# Design review: a minibinder for an LPS-assembly lipoprotein

Target, an LPS-assembly lipoprotein from Alphaproteobacteria: MDRRTLIAATLSGCALILSGCGFQPLYGGGPSGVRLDGISLEQLGDERIDYLLRDELRDSFSRSGGRYRLVLEPAEVRRTGSGIGADGIATRYDLLLTVSFRIFETGNPDPVFDGSASGAGTYNIPLQPYAAITSQREGEELAARSAANRITLQVARFLRTAEGR

Starting binder, 68 residues: SEEYERRRRRKLKKMRKAIKKLIKKARAEGKSPKEIQELGVRLITNHSHEFDASDLEIVFDMLDELRQ

The two are predicted to dock like this:
């Protein structure tokens, strides 16, 4: 378990190094340039952050069956205050989204892969309601996109290894 | 999803009660409508870590509704 978490963190760092290769967003697009055949997505979580994560992933995965099924556990969100204003109150938050996932092969009740991924976002806490809502929305979306990219990379690596290619 | 919605409704109800209490106290202290708005915004932003962005919008709407 700890090795899988460390591998996910290491893979995230390696993804930054490889940003010029095959998963770099094409000119402002999301992960739309990555399509994973033969694997469908199932999300077990039912909170807004889980739906945001699903939205970031949906273009990379099949809508229906295939040889594999990716199952996402409910995401965990941690909000930590950072940056202290003149009045001692936090002026921004760091948001960490963490999700565990498993891959199942059709006809096999045991998972063939266990992994986890994290995505981070930040947002400001201005005293203007519309700005506060917008800033938090952007931070939530950034964290979901980051986690989705890391999930997509791990799944792509699994599929290449499983295909023996 | 029923469990998620129940928790969400409880948080929103708790926040509504807190806003009502703040407004009642501020009016008893003679605070102006502008001062009451500023106190309400500060209260909501101090709890912003408890809400996602869509629920934060609902909570700000509660402040506007309850202070007239």
């Amino acid at each position: 378990m700890d090795r899988r978490t460390l591998i996910a963190a290491t893979l995230s760092g390696c993804a930054l190094i490889l940003s010029g290769c095959g998963f770099q967003p094409l000119y402002g697009g999301g992960p739309s340039g990555v399509r994973l055949d033969g694997i469908s997505l199932e999300q077990l979580g039912d909170e807004r952050i889980d739906y945001l994560l699903r939205d970031e992933l949906r273009d990379s995965f099949s809508r229906s069956g295939g040889r594999y099924r990716l199952v996402l556990e409910p995401a965990e969100v941690r909000r930590t205050g950072s940056g202290i204003g003149a009045d001692g109150i936090a002026t921004r938050y760091d948001l960490l989204l963490t999700v565990s996932f498993r891959i199942f092969e059709t006809g096999n009740p045991d998972p063939v892969f266990d992994g986890s991924a994290s995505g981070a976002g930040t947002y400001n806490i201005p005293l203007q309601p519309y700005a506060a809502i917008t800033s938090q929305r952007e931070g939530e979306e950034l964290a979901a996109r980051s986690a989705a990219n890391r999930i997509t990379l791990q799944v792509a690596r699994f599929l290449r290894t499983a295909e023996g290619r | 999803s029923e469990e998620y919605e129940r928790r969400r409704r409880r948080k929103l109800k708790k926040m509504r009660k807190a806003i009502k209490k703040l407004i009642k106290k501020a009016r008893a202290e003679g605070k102006s409508p502008k001062e009451i708005q500023e106190l309400g915004v500060r209260l909501i932003t101090n709890h912003s870590h408890e809400f996602d962005a869509s629920d934060l919008e609902i909570v700000f709407d509660m402040l506007d509704e309850l202070r007239q």

The target site combined a hydrophobic patch (Y93, I125, L127, P129, A132 and I133) with polar and charged residues (D46, E47, R48, Q136, R137 and E140). Binder helices 2 and 3 covered the patch, the turn between them and the start of helix 3 met the polar region, and the N-terminus reached target D46 and E47.

All structures were computed, and every verdict on binding reflects a prediction rather than a measurement. Each design was built from and compared with the reference, the best binder up to that point. Replacements always refer to the binder.

## 1. S48N/S54E/F60A

S48N/S54E/F60A ranked worse than the starting binder. F60 in helix 3 had rested against target P129, A132 and I133, while both serines made only glancing contact. The variant could not be placed reliably, but alanine plausibly left the hydrophobic surface beneath the ring uncovered.

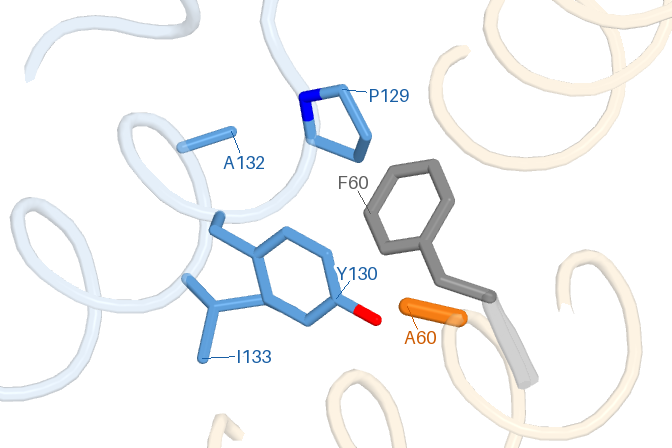
F60A beside target P129, A132 and I133, with the old side chain gray, the new one orange and the target blue. Each close-up shows one of several predicted models, with close polar atoms joined by dashes; some don't hold up in repeat predictions, and the text doesn't count them.

## 2. Y4S/R42Y/F60N

Computed binding went down with Y4S/R42Y/F60N. Binder Y4 had lain against target E47, and binder R42 had grazed L127. The new contacts were uncertain, although a small polar amide at position 60 seemed ill suited to a nonpolar surface.

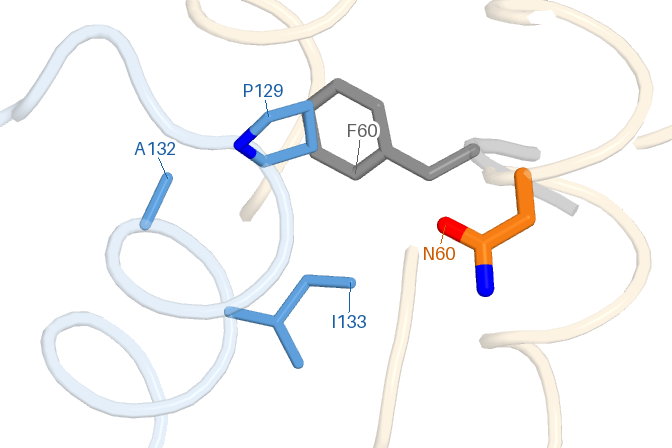
F60N with target P129, A132 and I133.

## 3. R7K/F51D/A53G

R7K/F51D/A53G was a poorer predicted binder. The backbones of binder F51 and A53 had hydrogen-bonded to target Q136 and E140, respectively, while R7 had no lasting partner. No dependable arrangement emerged. Losing an aromatic ring and adding a flexible glycine may have loosened the turn into helix 3.

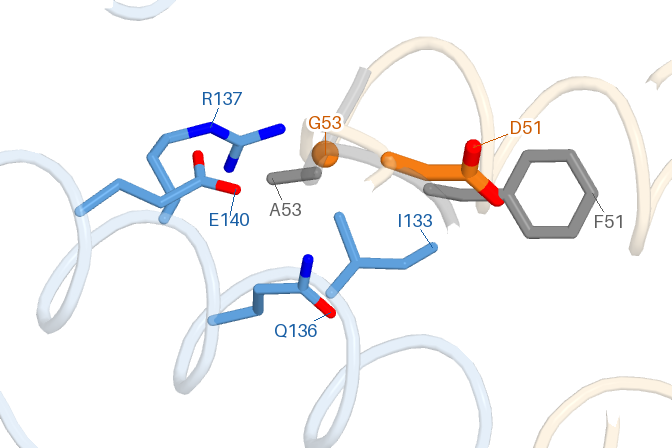
A53G/F51D overlaid on the reference pose, near target I133, Q136, R137 and E140.

## 4. Y4R/R7K/E57V

Y4R/R7K/E57V was computed to be unfavorable. E57 in helix 3 had leaned on target I133 and formed a salt bridge with R137. The variant's position was unresolved, but valine cannot supply that charge pairing. The two helix 1 replacements may also have contributed.

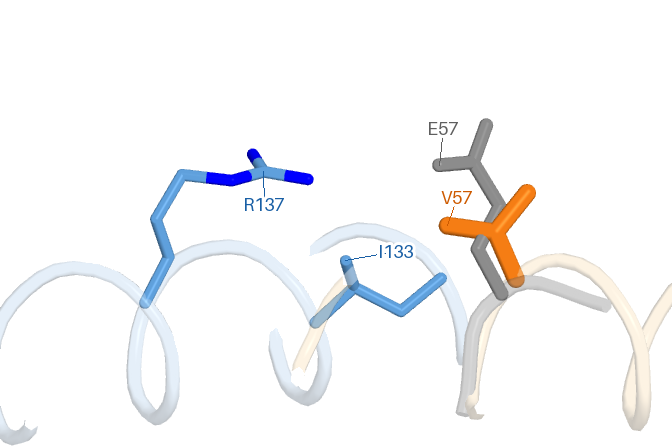
E57V overlaid on the reference pose, beside target I133 and R137.

## 5. V41I/S48L/H49Y

The V41I/S48L/H49Y design was predicted to bind worse. Along helix 2, V41 had contacted target L127 and P129, H49 had met Y93, and S48 had brushed Y93, I125 and Q136. Enlarging all three could have crowded this face, though no trustworthy pose identified a culprit.

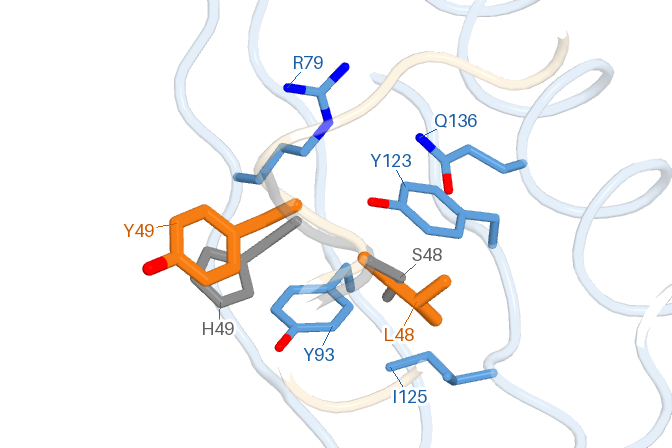
S48L/H49Y overlaid on the reference pose, near target Y93, I125 and Q136.

## 6. R42Y/E57D/F60Y

R42Y/E57D/F60Y ranked worse, leaving the starting binder as the reference. Its placement was uncertain. Aspartate kept the charge at position 57 but may have fallen short of target R137, while the tyrosines removed a positive charge near target L127 and added a hydroxyl to the ring that had covered P129.

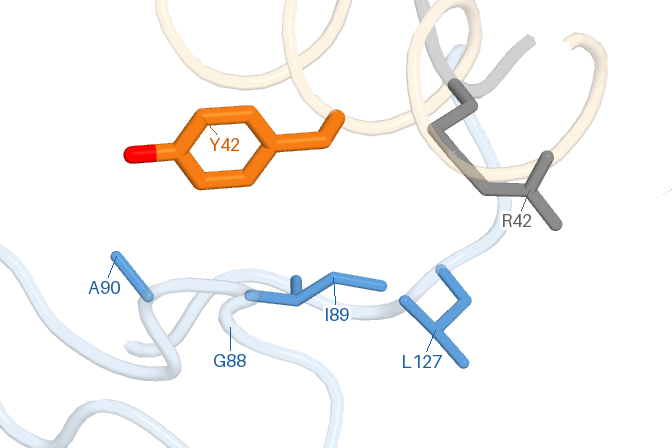
R42Y with target I89, A90 and L127.

## 7. Y4A/K21E/S54N

With Y4A/K21E/S54N, computed binding went up, and this design became the reference. S54 in helix 3 had only skimmed target R48, whereas N54 packed against it and hydrogen-bonded to R137. The longer amide was the likeliest source of the gain, though it was not tested alone. Binder A4 gave up most of the contact with target E47, and position 21 stayed off the interface.

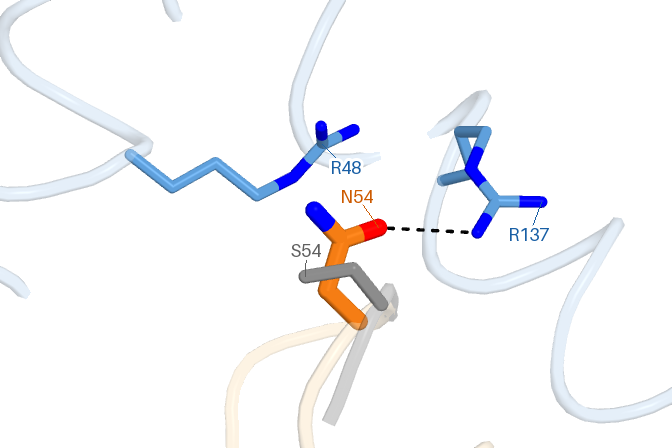
S54N with target R48 and R137.

## 8. E57P/F60V

E57P/F60V was a poorer predicted binder than the new reference. The replaced residues had paired with target R137 and covered P129 and I133, and their successors could not be located with confidence. Proline removed the charge and probably distorted helix 3, while valine offered less surface than phenylalanine.

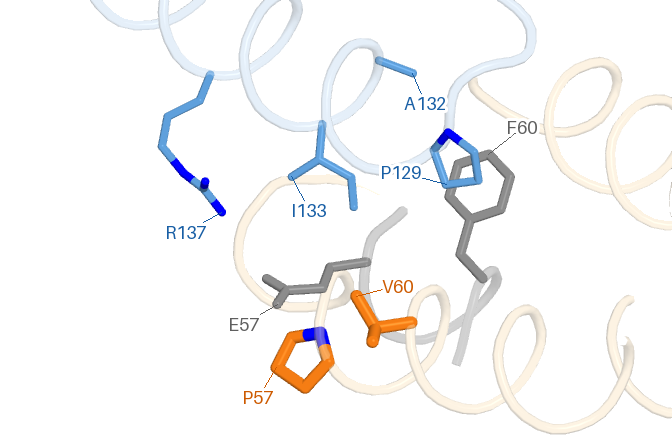
F60V/E57P overlaid on the reference pose, near target P129, I133 and R137.

## 9. E5R/V41I

E5R/V41I ranked far better and was carried forward as the reference. E5 in helix 1 had no steady partner, but R5 formed a salt bridge with target D46. Binder I41 kept valine's contacts with target L127 and P129, perhaps filling the space more fully. Either replacement could have driven the gain, and V41I was evidently compatible with the site despite design 5.

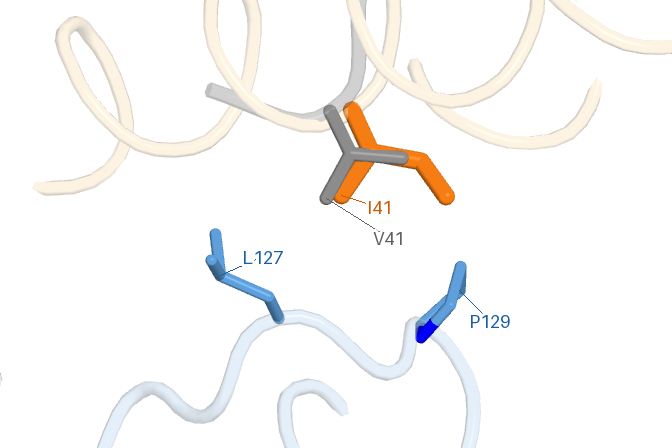
V41I with target L127 and P129.

## 10. D52N/N54D/F60M

Computed binding went down sharply with D52N/N54D/F60M. Binder D52 and N54 had both lain against target R48, with N54 also bonding to R137. No reliable complex was obtained. Moving the negative charge may have upset this polar arrangement, and flexible methionine may have substituted poorly for the flat ring.

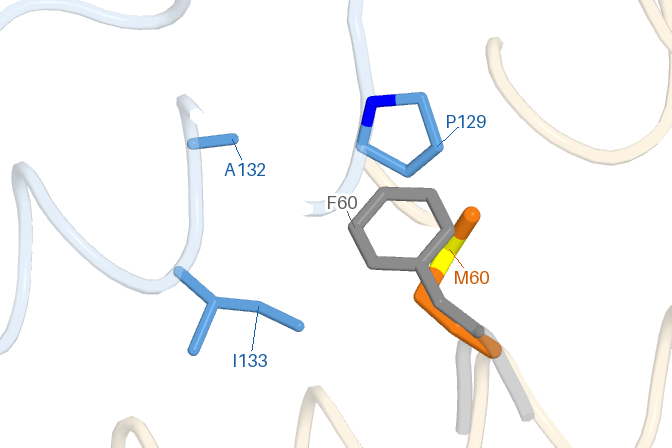
F60M with target P129, A132 and I133.

## 11. D52Q/L56V

D52Q/L56V was predicted to bind far worse. L56 in helix 3 had reached target A132 and I133, and valine is shorter and less suited to a helix. Glutamine removed the negative charge beside target R48. Both were plausible costs, but the new geometry remained undetermined.

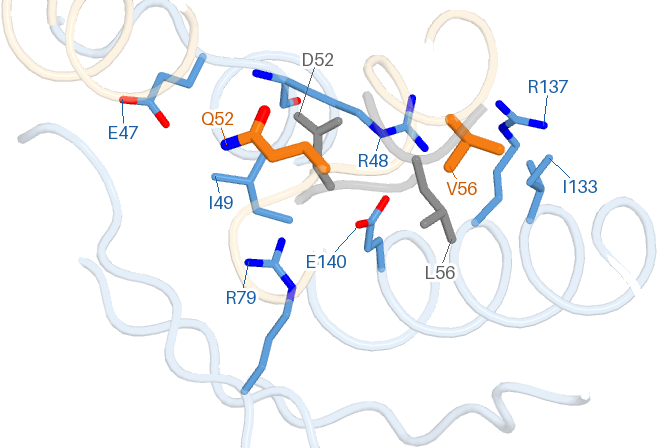
L56V/D52Q overlaid on the reference pose, near target R48, I133 and R137.

## 12. I41S/D52N/A53G

I41S/D52N/A53G ranked far worse. The variant had no well-defined placement. Serine probably sacrificed hydrophobic contact with target L127 and P129, asparagine neutralized the residue beside R48, and glycine removed the methyl group from a position nestled against Q136 and R137.

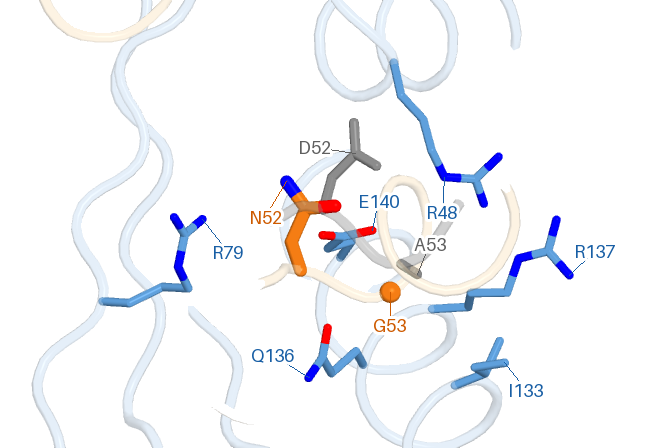
A53G/D52N with target R48, Q136, R137 and E140.

## 13. F51Y/E57K/F60L

F51Y/E57K/F60L was computed to be strongly unfavorable. Lysine reversed the charge that had paired with target R137, suggesting repulsion, although the pose was too uncertain to show it. Leucine may also have covered target P129 and I133 less well. Binder F51 had bonded through its backbone, so its contact said little about the added hydroxyl.

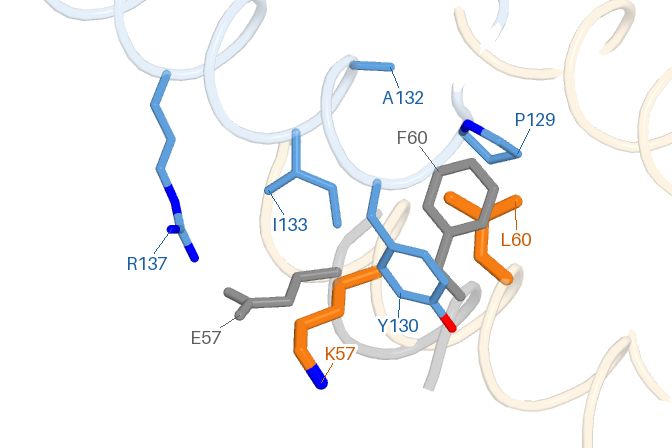
F60L/E57K with target P129, I133 and R137.

## 14. S48T/A53L/L56I

S48T/A53L/L56I was a much poorer predicted binder. Binder A53 had fitted against target Q136 and R137 while its backbone bonded to E140, so leucine may have been too bulky for that close approach. The other replacements added branching near the helical backbone. Without a credible pose, these effects could not be separated.

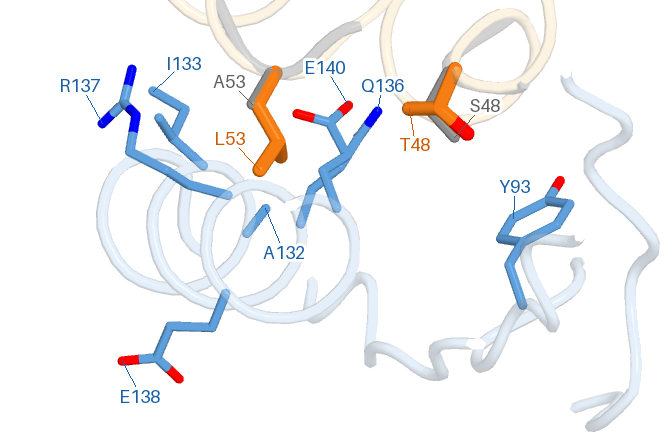
A53L/S48T overlaid on the reference pose, near target Y93, Q136, R137 and E140.

## 15. T45A/N46K/D61N

T45A/N46K/D61N was predicted to bind better and became the reference. In helix 2, T45 had packed against target I125 and L127, whereas A45 only brushed those residues, I89 and Y93. Binder K46 touched target I89 more lightly than N46 had, and position 61 had no steady contact before or after. These lighter contacts did not explain the gain.

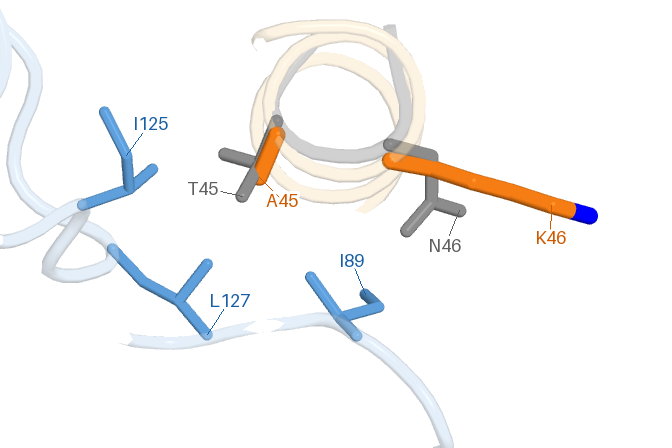
T45A/N46K with target I89, I125 and L127.

## 16. P33E/K34E/R67L

Computed binding was essentially unchanged by P33E/K34E/R67L, and the reference was retained. These positions in helices 2 and 3 made no lasting target contact in either design, which probably explained their tolerance of different charges.

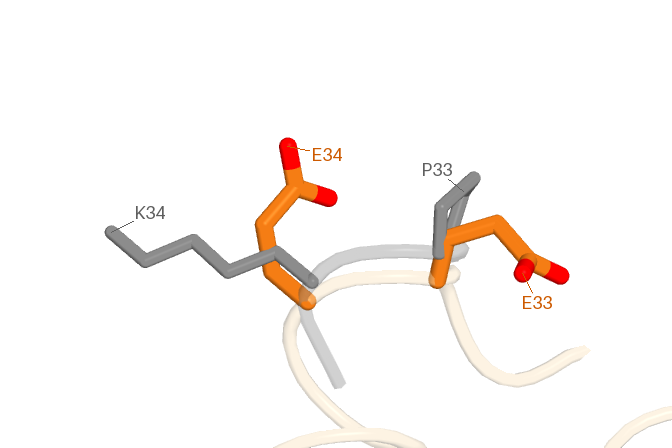
P33E/K34E, with no target residue close enough to be drawn.

## The best design and what the target favors

Design 15 was the best overall and ranked far better than the start. It carried Y4A/E5R/K21E/V41I/T45A/N46K/S54N/D61N. In its confidently predicted interface, the unchanged binder residues R42 and S48 also took part, R42 forming a salt bridge with target D87 and resting on L127, and S48 lying against I125.

Final binder: SEEARRRRRRKLKKMRKAIKELIKKARAEGKSPKEIQELGIRLIAKHSHEFDANDLEIVFNMLDELRQ

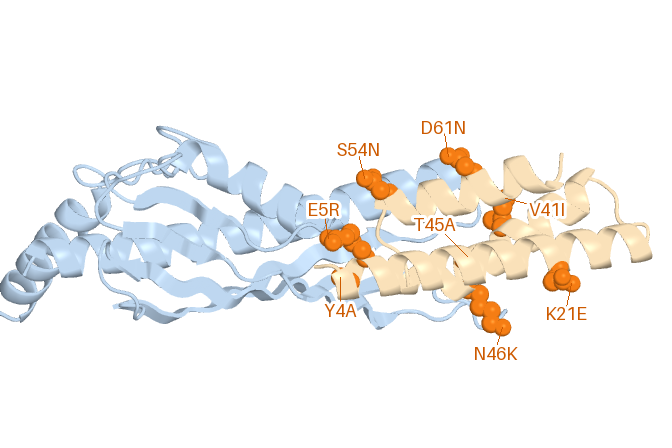
The final complex, with the target pale blue, the binder pale orange and side chains that differ from the start as orange spheres.

The predictions favor hydrophobic coverage of target L127, P129, A132 and I133 by binder I41, L56 and F60. Around this core, they favor complementary charges: binder R5 and R42 opposite target D46 and D87, and binder D52 and E57 beside target R48 and R137. At the start of helix 3, they favor a small alanine at 53 and an asparagine at 54 that reaches both target arginines, with the backbone bonds to target Q136 and E140 preserved.

The predictions argue against a small polar residue at binder position 41, glycine or bulk at 53, loss of the acid at 52, and shortening, neutralizing or reversing E57. Every design that replaced F51, L56 or F60 also ranked worse, even with similar side chains. Because replacements always came in groups, these preferences are inferences, best supported at positions 57 and 60, where the most alternatives were tried.